Engineer: The site on this putative nucleotidyltransferase from Bacteroidota mixes greasy side chains with charges and exposed backbone. How does a minibinder cover the grease without leaving polar groups stranded?

The target is: MLTQSQIDIIIDAMKPFNPTKIGVFGSVARNEATKSSDIDILYQFKNTIGLFKLIGLKQDLEKKLNKKVDLVSEKYINPKLKPYILNDLNIIYGNE

The starting binder is: SLEELFKELFEDEEEYREFVEWFRRKVTSKGNREKVTKELLRLAASNYGGEAAEVFLREVLKL

Modelled complex:
Amino acid sequence: MLTQSQIDIIIDAMKPFNPTKIGVFGSVARNEATKSSDIDILYQFKNTIGLFKLIGLKQDLEKKLNKKVDLVSEKYINPKLKPYILNDLNIIYGNE
Amino acid sequence: SLEELFKELFEDEEEYREFVEWFRRKVTSKGNREKVTKELLRLAASNYGGEAAEVFLREVLKL
Repeated sequence: MLTQSQIDIIIDAMKPFNPTKIGVFGSVARNEATKSSDIDILYQFKNTIGLFKLIGLKQDLEKKLNKKVDLVSEKYINPKLKPYILNDLNIIYGNE
Repeated sequence: SLEELFKELFEDEEEYREFVEWFRRKVTSKGNREKVTKELLRLAASNYGGEAAEVFLREVLKL
């Protein structure tokens, strides 16, 4: 499970991009994470940001959290996986 | 079209040039090319329209 400090880091880093939703899923959301586990983040922004800005965000989060971060847009999520990801999703910012 | 994909992935030509320069710097380190490429294509597919973004980036980066 993420600490409140880690949650605050994620929200603060993503706020400049006007998120409507941020959640965590995968092993972290199920409290099954190990030291080497990625942090899986599902997000929705008001407006799509460009790829290079998204790369910058991913790298910034990885530096601040000292863990690998995977970013997934709710808009482009694989429809076959969406129910499973949403079932695991722990919302940390915005509407459920 | 390539123009539509470009606009979806990049805000303008300056951002595109900065992205290409960033990619080149990342892959000059031996051992990083395959990992950087894999992570980049996965990120693009998960955030910008799936397979089309991946195919476009393979063309642009000559992968």

Analyst: We can compare swaps against a working design, the best so far. Every structure and outcome here is computed, with no assay behind it.

Engineer: Suppose Glu39Asp goes into the binder. What happens to binding?

Analyst: Probably little change, so the working design stays. Glu39, on the binder's third helix, forms a salt bridge with target Lys68, while the shorter aspartate finds no lasting partner. That bridge appears dispensable.

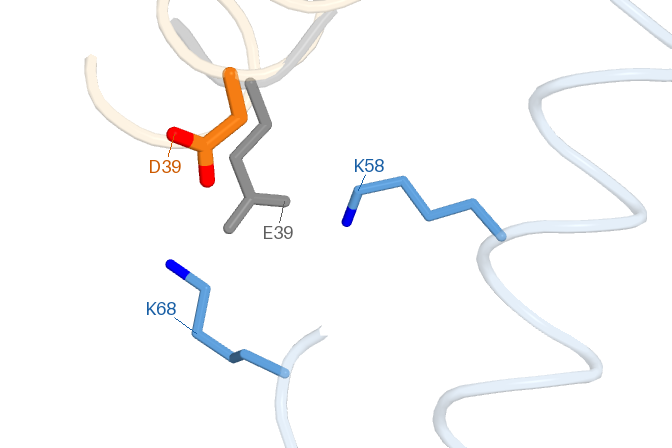
Glu39Asp near target Lys58 and Lys68, with the old side chain gray, the new one orange and target residues blue. Dashes in these pictures mark polar contacts in a single prediction; the text goes by what most predictions agree on, which may be fewer bonds.

Engineer: Is binding enhanced or diminished with Trp22Asn+Ser46Asp?

Analyst: Diminished, in the prediction. Trp22, on the second helix, lies against target Phe52 and Ile55, and the small, polar asparagine loses both. Asp46, on the third helix, keeps a backbone hydrogen bond to target Ser73 and adds contact with neighbouring Val72. Lost hydrophobic cover is a plausible cause, though neither swap is isolated.

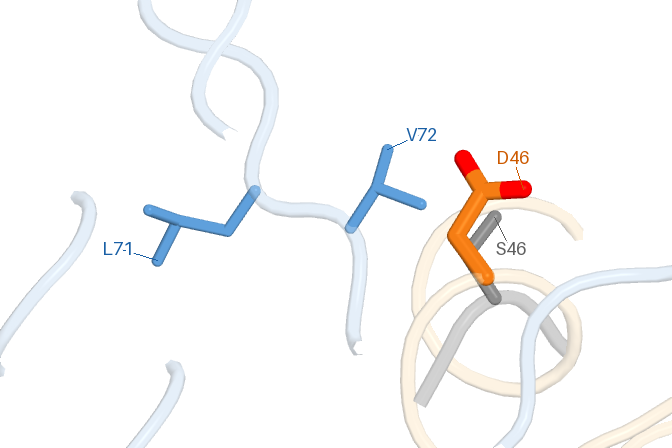
Ser46Asp beside target Leu71 and Val72.

Engineer: Does Ser46His favour binding or disfavour it?

Analyst: Neither, the prediction suggests, so serine stays. Histidine also keeps the backbone bond to target Ser73 and touches target Val72. That extra contact alone seems to buy little.

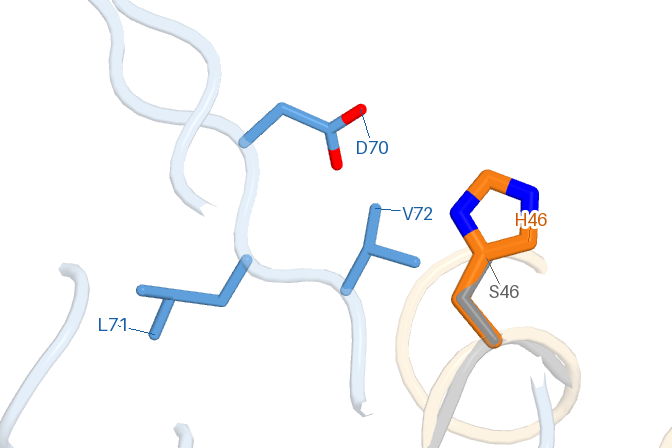
Ser46His with target Asp70, Leu71 and Val72.

Engineer: What is your best estimate for Leu40Ala+Ser46Gln?

Analyst: It strengthens binding, by this computed estimate, and becomes the working design. Gln46 keeps the bond to target Ser73 and adds hydrogen bonds to target Asp70 and the Leu71 backbone. Its long, flexible amide seems suited to this polar strand. Ala40, on the same binder helix, only grazes target Leu51 and Ile55, where leucine packed, while binder Phe56 now reaches that Leu51. Either swap could be responsible.

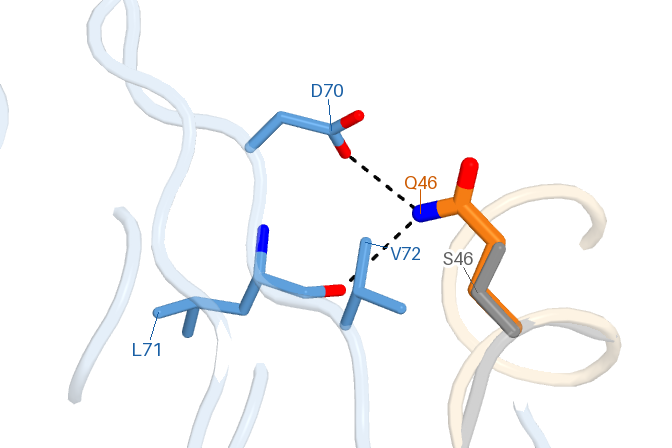
Ser46Gln with target Asp70, Leu71 and Val72.

Engineer: What does Phe10Arg+Phe19Asp do to binding?

Analyst: It sharply weakens predicted binding. Phe10, on the first helix, contacts target Leu51 and Phe52, and Phe19, on the second, contacts target Phe52 and Ile55. With both replaced, the binder cannot be placed reliably. Charges probably make poor substitutes because this greasy surface offers nothing for the water they must shed.

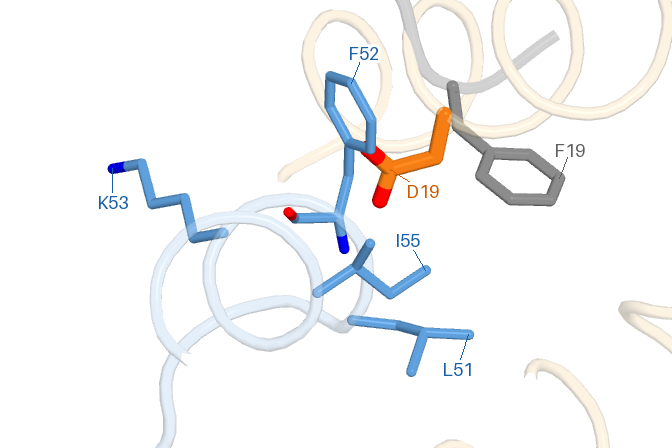
Phe19Asp laid onto the earlier design's pose, with target Leu51, Phe52, Lys53 and Ile55.

Engineer: Suppose Phe19Ala is introduced by itself. What then?

Analyst: Binding is expected to weaken greatly. The ring against target Phe52 and Ile55 shrinks to a methyl group, and the docking becomes uncertain. No charge is added here, so losing hydrophobic bulk appears sufficient to do the damage.

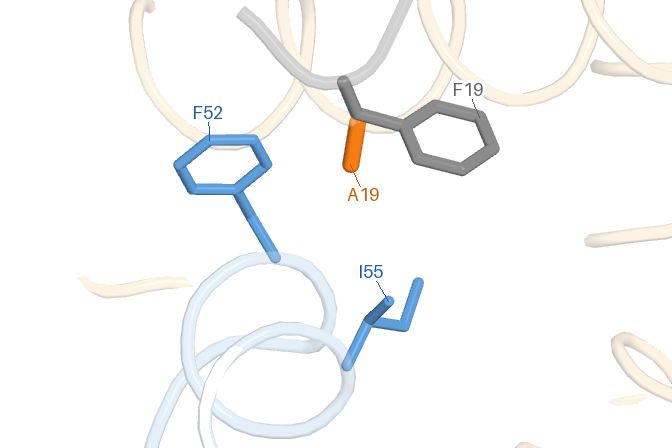
Phe19Ala beside target Phe52 and Ile55.

Engineer: Is binding enhanced or diminished in the Glu18Leu candidate?

Analyst: Diminished, as modelled, so the working design is unchanged. Both side chains reach target Phe52 from the second helix. Elsewhere, binder Glu15 loses hydrogen bonds to the backbone of target Phe52 and Lys53, and binder Leu43 leaves target Ile55. Those losses may outweigh the contacts that binder Glu8 and Phe19 regain.

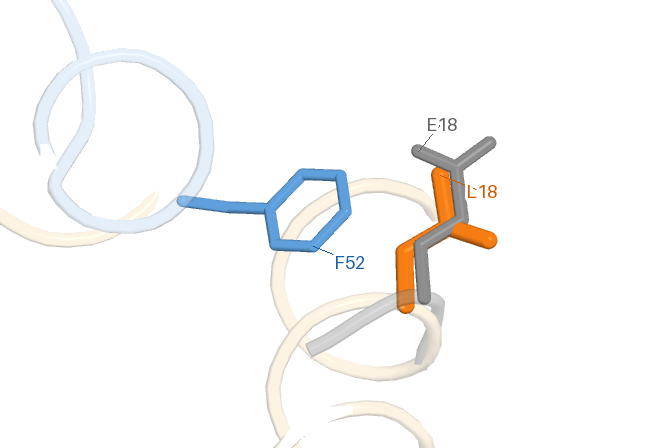
Glu18Leu beside target Phe52.

Engineer: Does Glu8Arg favour binding or disfavour it?

Analyst: It is predicted to favour binding, and joins the working design. Glu8, on the first helix, has no stable contact at this stage, whereas arginine rests against target Tyr76. Its long chain and flat, positive tip generally suit aromatic rings, which may explain the gain.

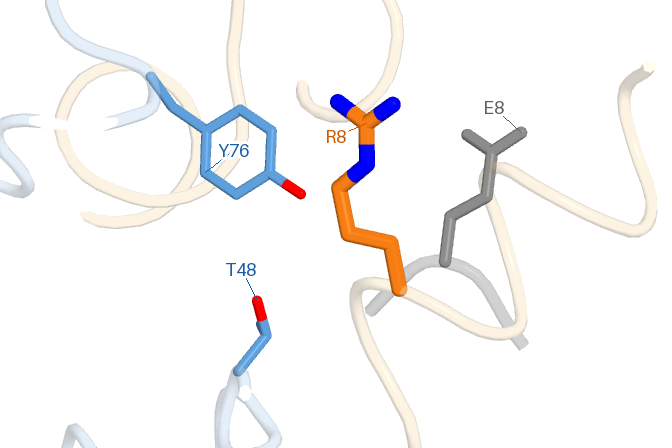
Glu8Arg with target Thr48 and Tyr76.

Engineer: With Arg8 in place, would you estimate that Glu18Leu strengthens, weakens or preserves binding?

Analyst: Strengthens, by this prediction, and it is carried forward. Leucine again replaces glutamate against target Phe52, a reasonable nonpolar match. Binder Arg8 gains a hydrogen bond to target Tyr76, and binder Phe19 and Tyr48 pick up target Leu51 and Gly50 respectively, though binder Phe10 and Glu15 lose some packing. Only position 8 distinguishes this from the earlier Glu18Leu candidate, so the swap's value seems to depend on its surroundings.

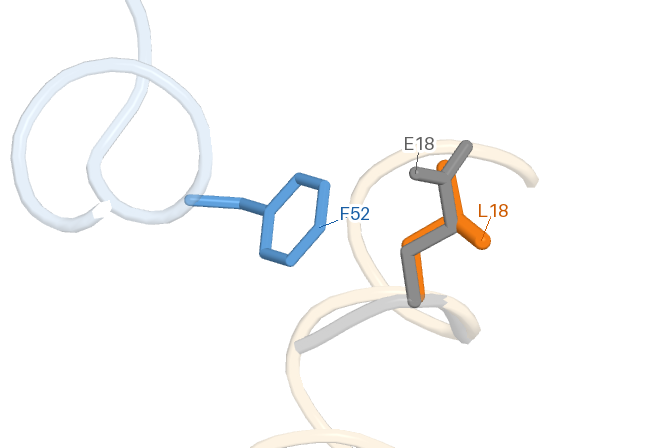
Glu18Leu, in the Arg8 background, beside target Phe52.

Engineer: What does Glu11Pro+Tyr48Leu do?

Analyst: Nothing notable; predicted binding holds steady, and neither swap is kept. In the binder's loop, Pro11 still touches target Gly50 but gives up glutamate's hydrogen bond there and its salt bridge to target Lys53. On the third helix, Leu48 loses tyrosine's hydrogen bonds to the target backbone from Ile49 to Leu51, yet still packs against target Leu51 and Leu54. That packing, with new hydrophobic contacts from binder Leu9, Phe10 and Leu43, may compensate.

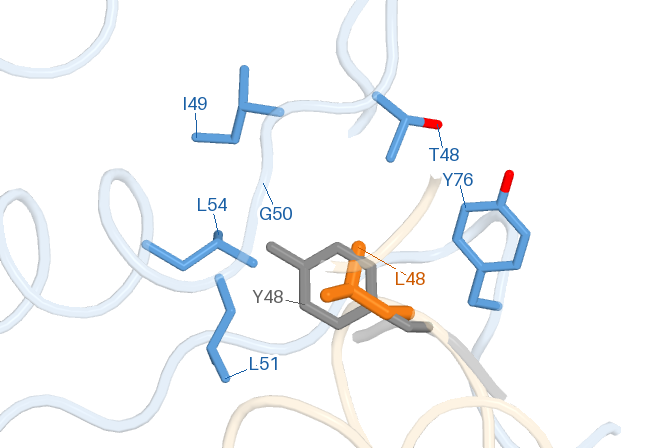
Tyr48Leu among target Thr48, Ile49, Gly50, Leu51, Leu54 and Tyr76.

Engineer: Suppose the binder carries Leu9Ala. What happens?

Analyst: Predicted binding falls steeply, with no dependable bound arrangement. Leu9, on the first helix, makes a main-chain hydrogen bond with target Leu51. Alanine could make that bond too, so the larger side chain may serve to hold this part of the binder in position.

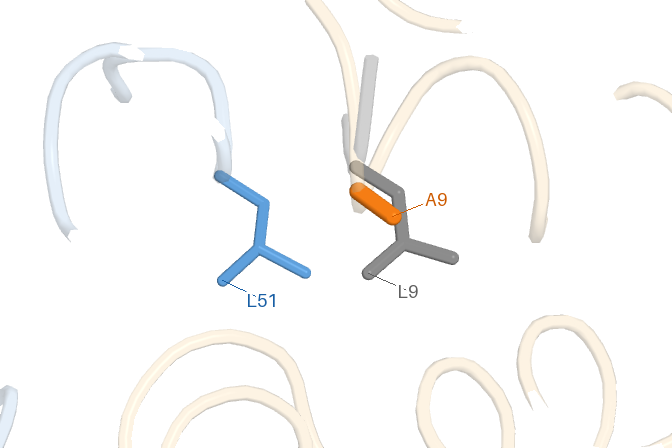
Leu9Ala beside target Leu51.

Engineer: Is binding enhanced or diminished with Glu51Gly?

Analyst: Greatly diminished, according to the prediction. Neither residue has a persistent target contact from this spot on the binder's fourth helix, but binder Leu43 loses its packing against target Leu51 and Leu54. Glycine tends to loosen helices, so the harm may be transmitted through the fold.

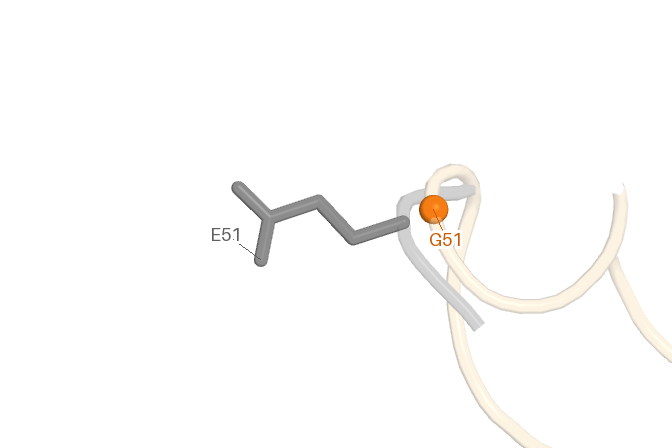
Glu51Gly, with no target residue near enough to be drawn.

Engineer: Does Asn47His favour binding or disfavour it?

Analyst: It strongly disfavours modelled binding. Asn47, on the third helix, nestles against target Tyr43, Leu54 and Ser73, hydrogen bonding to that tyrosine and to the backbone of target Leu71 and Ser73. Histidine leaves the binder's placement in doubt. Its bulkier ring probably cannot reproduce the compact amide's bonding geometry.

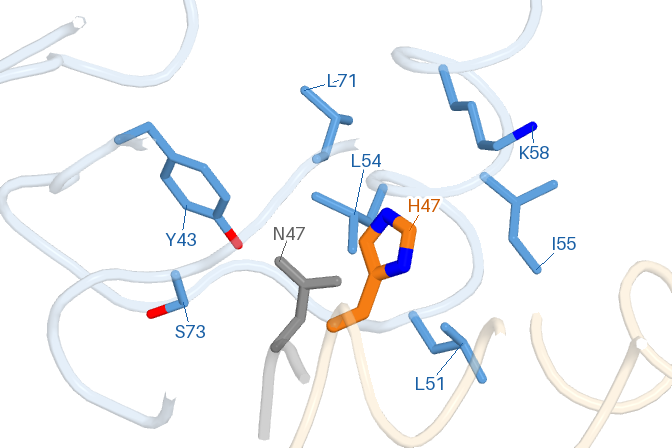
Asn47His laid onto the earlier design's pose, with target Tyr43, Leu51, Leu54, Ile55, Lys58, Leu71 and Ser73.

Engineer: Could you give me your estimate for Gly49Ile?

Analyst: It weakens computed binding severely. Gly49 sits in the loop after the binder's third helix and just brushes target Tyr76, while the isoleucine candidate yields no trustworthy complex. The turn may need backbone angles that glycine allows, or lack room for a branched side chain.

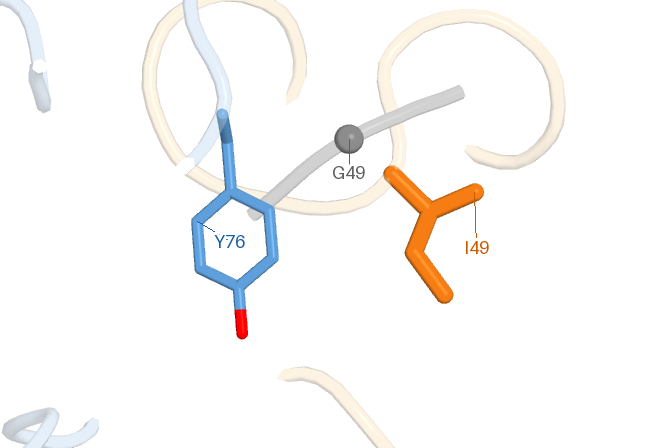
Gly49Ile near target Tyr76.

Engineer: What does Arg8Gln do to binding?

Analyst: It is predicted to weaken it greatly. Like arginine, glutamine both touches and hydrogen bonds to target Tyr76, so the contacts don't explain the drop. The positive charge might matter, but that is an inference.

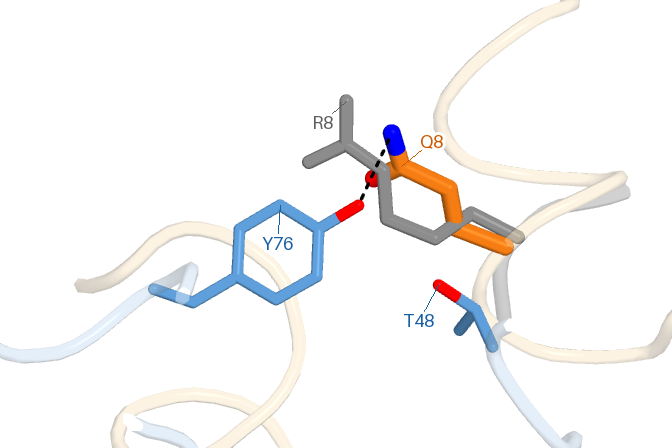
Arg8Gln with target Thr48 and Tyr76.

Engineer: Suppose Leu18Ile is introduced. What would binding do?

Analyst: It would be expected to weaken greatly. Both isomers contact target Phe52, so again the contacts offer no explanation. Isoleucine branches closer to the backbone and may fit the helix less comfortably.

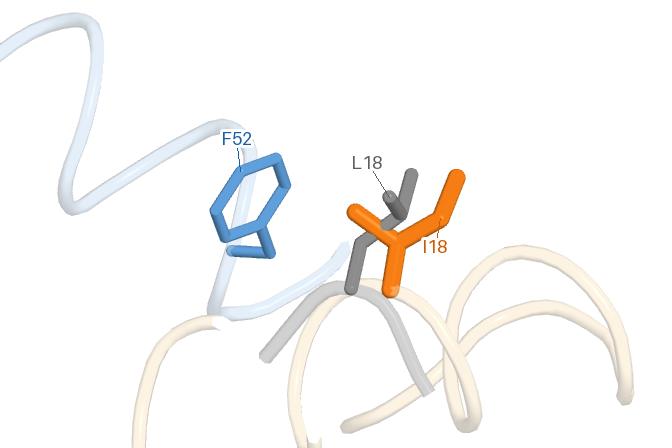
Leu18Ile beside target Phe52.

Engineer: Is binding enhanced or diminished with Gln46Gly+Tyr48Lys?

Analyst: Heavily diminished in the prediction, with no convincing docked position. Glycine removes the side chain that reaches toward target Asp70 and Leu71, and may loosen the helix. Lysine puts a charge where tyrosine covers target Leu51 and Leu54 and bonds to the nearby backbone. Either swap, or both, could account for the loss.

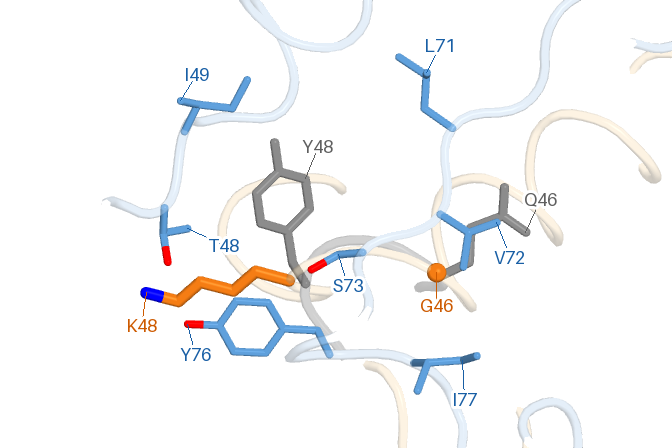
Gln46Gly+Tyr48Lys with target Thr48, Ile49, Leu71, Val72, Ser73, Tyr76 and Ile77.

Engineer: Which design comes out best overall?

Analyst: The one carrying Glu8Arg+Glu18Leu+Leu40Ala+Ser46Gln. Its predicted binding is far better than the starting binder's, and its interface is modelled with confidence.

Its sequence is: SLEELFKRLFEDEEEYRLFVEWFRRKVTSKGNREKVTKEALRLAAQNYGGEAAEVFLREVLKL

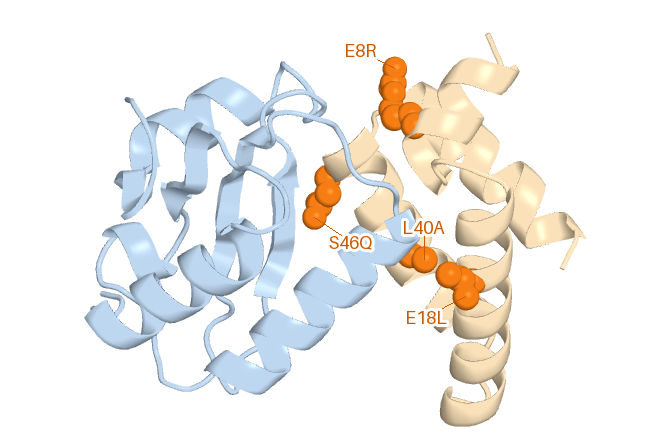
The whole final complex, with the target pale blue, the binder pale orange and side chains that differ from the start as orange spheres.

Engineer: So what does this target want from a binder?

Analyst: The predictions favour hydrophobic cover over target Leu51, Phe52, Leu54 and Ile55, supplied by binder Phe19, Trp22, Leu43, Tyr48 and Phe56. The case for a large ring is clearest at 19, while leucine is tolerated at 48 alongside Pro11. At binder position 18 they prefer leucine, though only once Arg8 is present.

Around that patch they favour amides at binder positions 46 and 47, bonding to the target strand from Asp70 to Ser73, although Gln46's gain is seen only together with Ala40. Arginine at binder position 8 is the preferred partner for target Tyr76, whereas the salt bridge from binder Glu39 seems optional.

They disfavour charged or small residues replacing the interface aromatics, histidine at 47 and isoleucine at 18. They also favour keeping binder Leu9, Gly49 and Glu51, which offer the target little side-chain contact but may hold the binding surface in shape.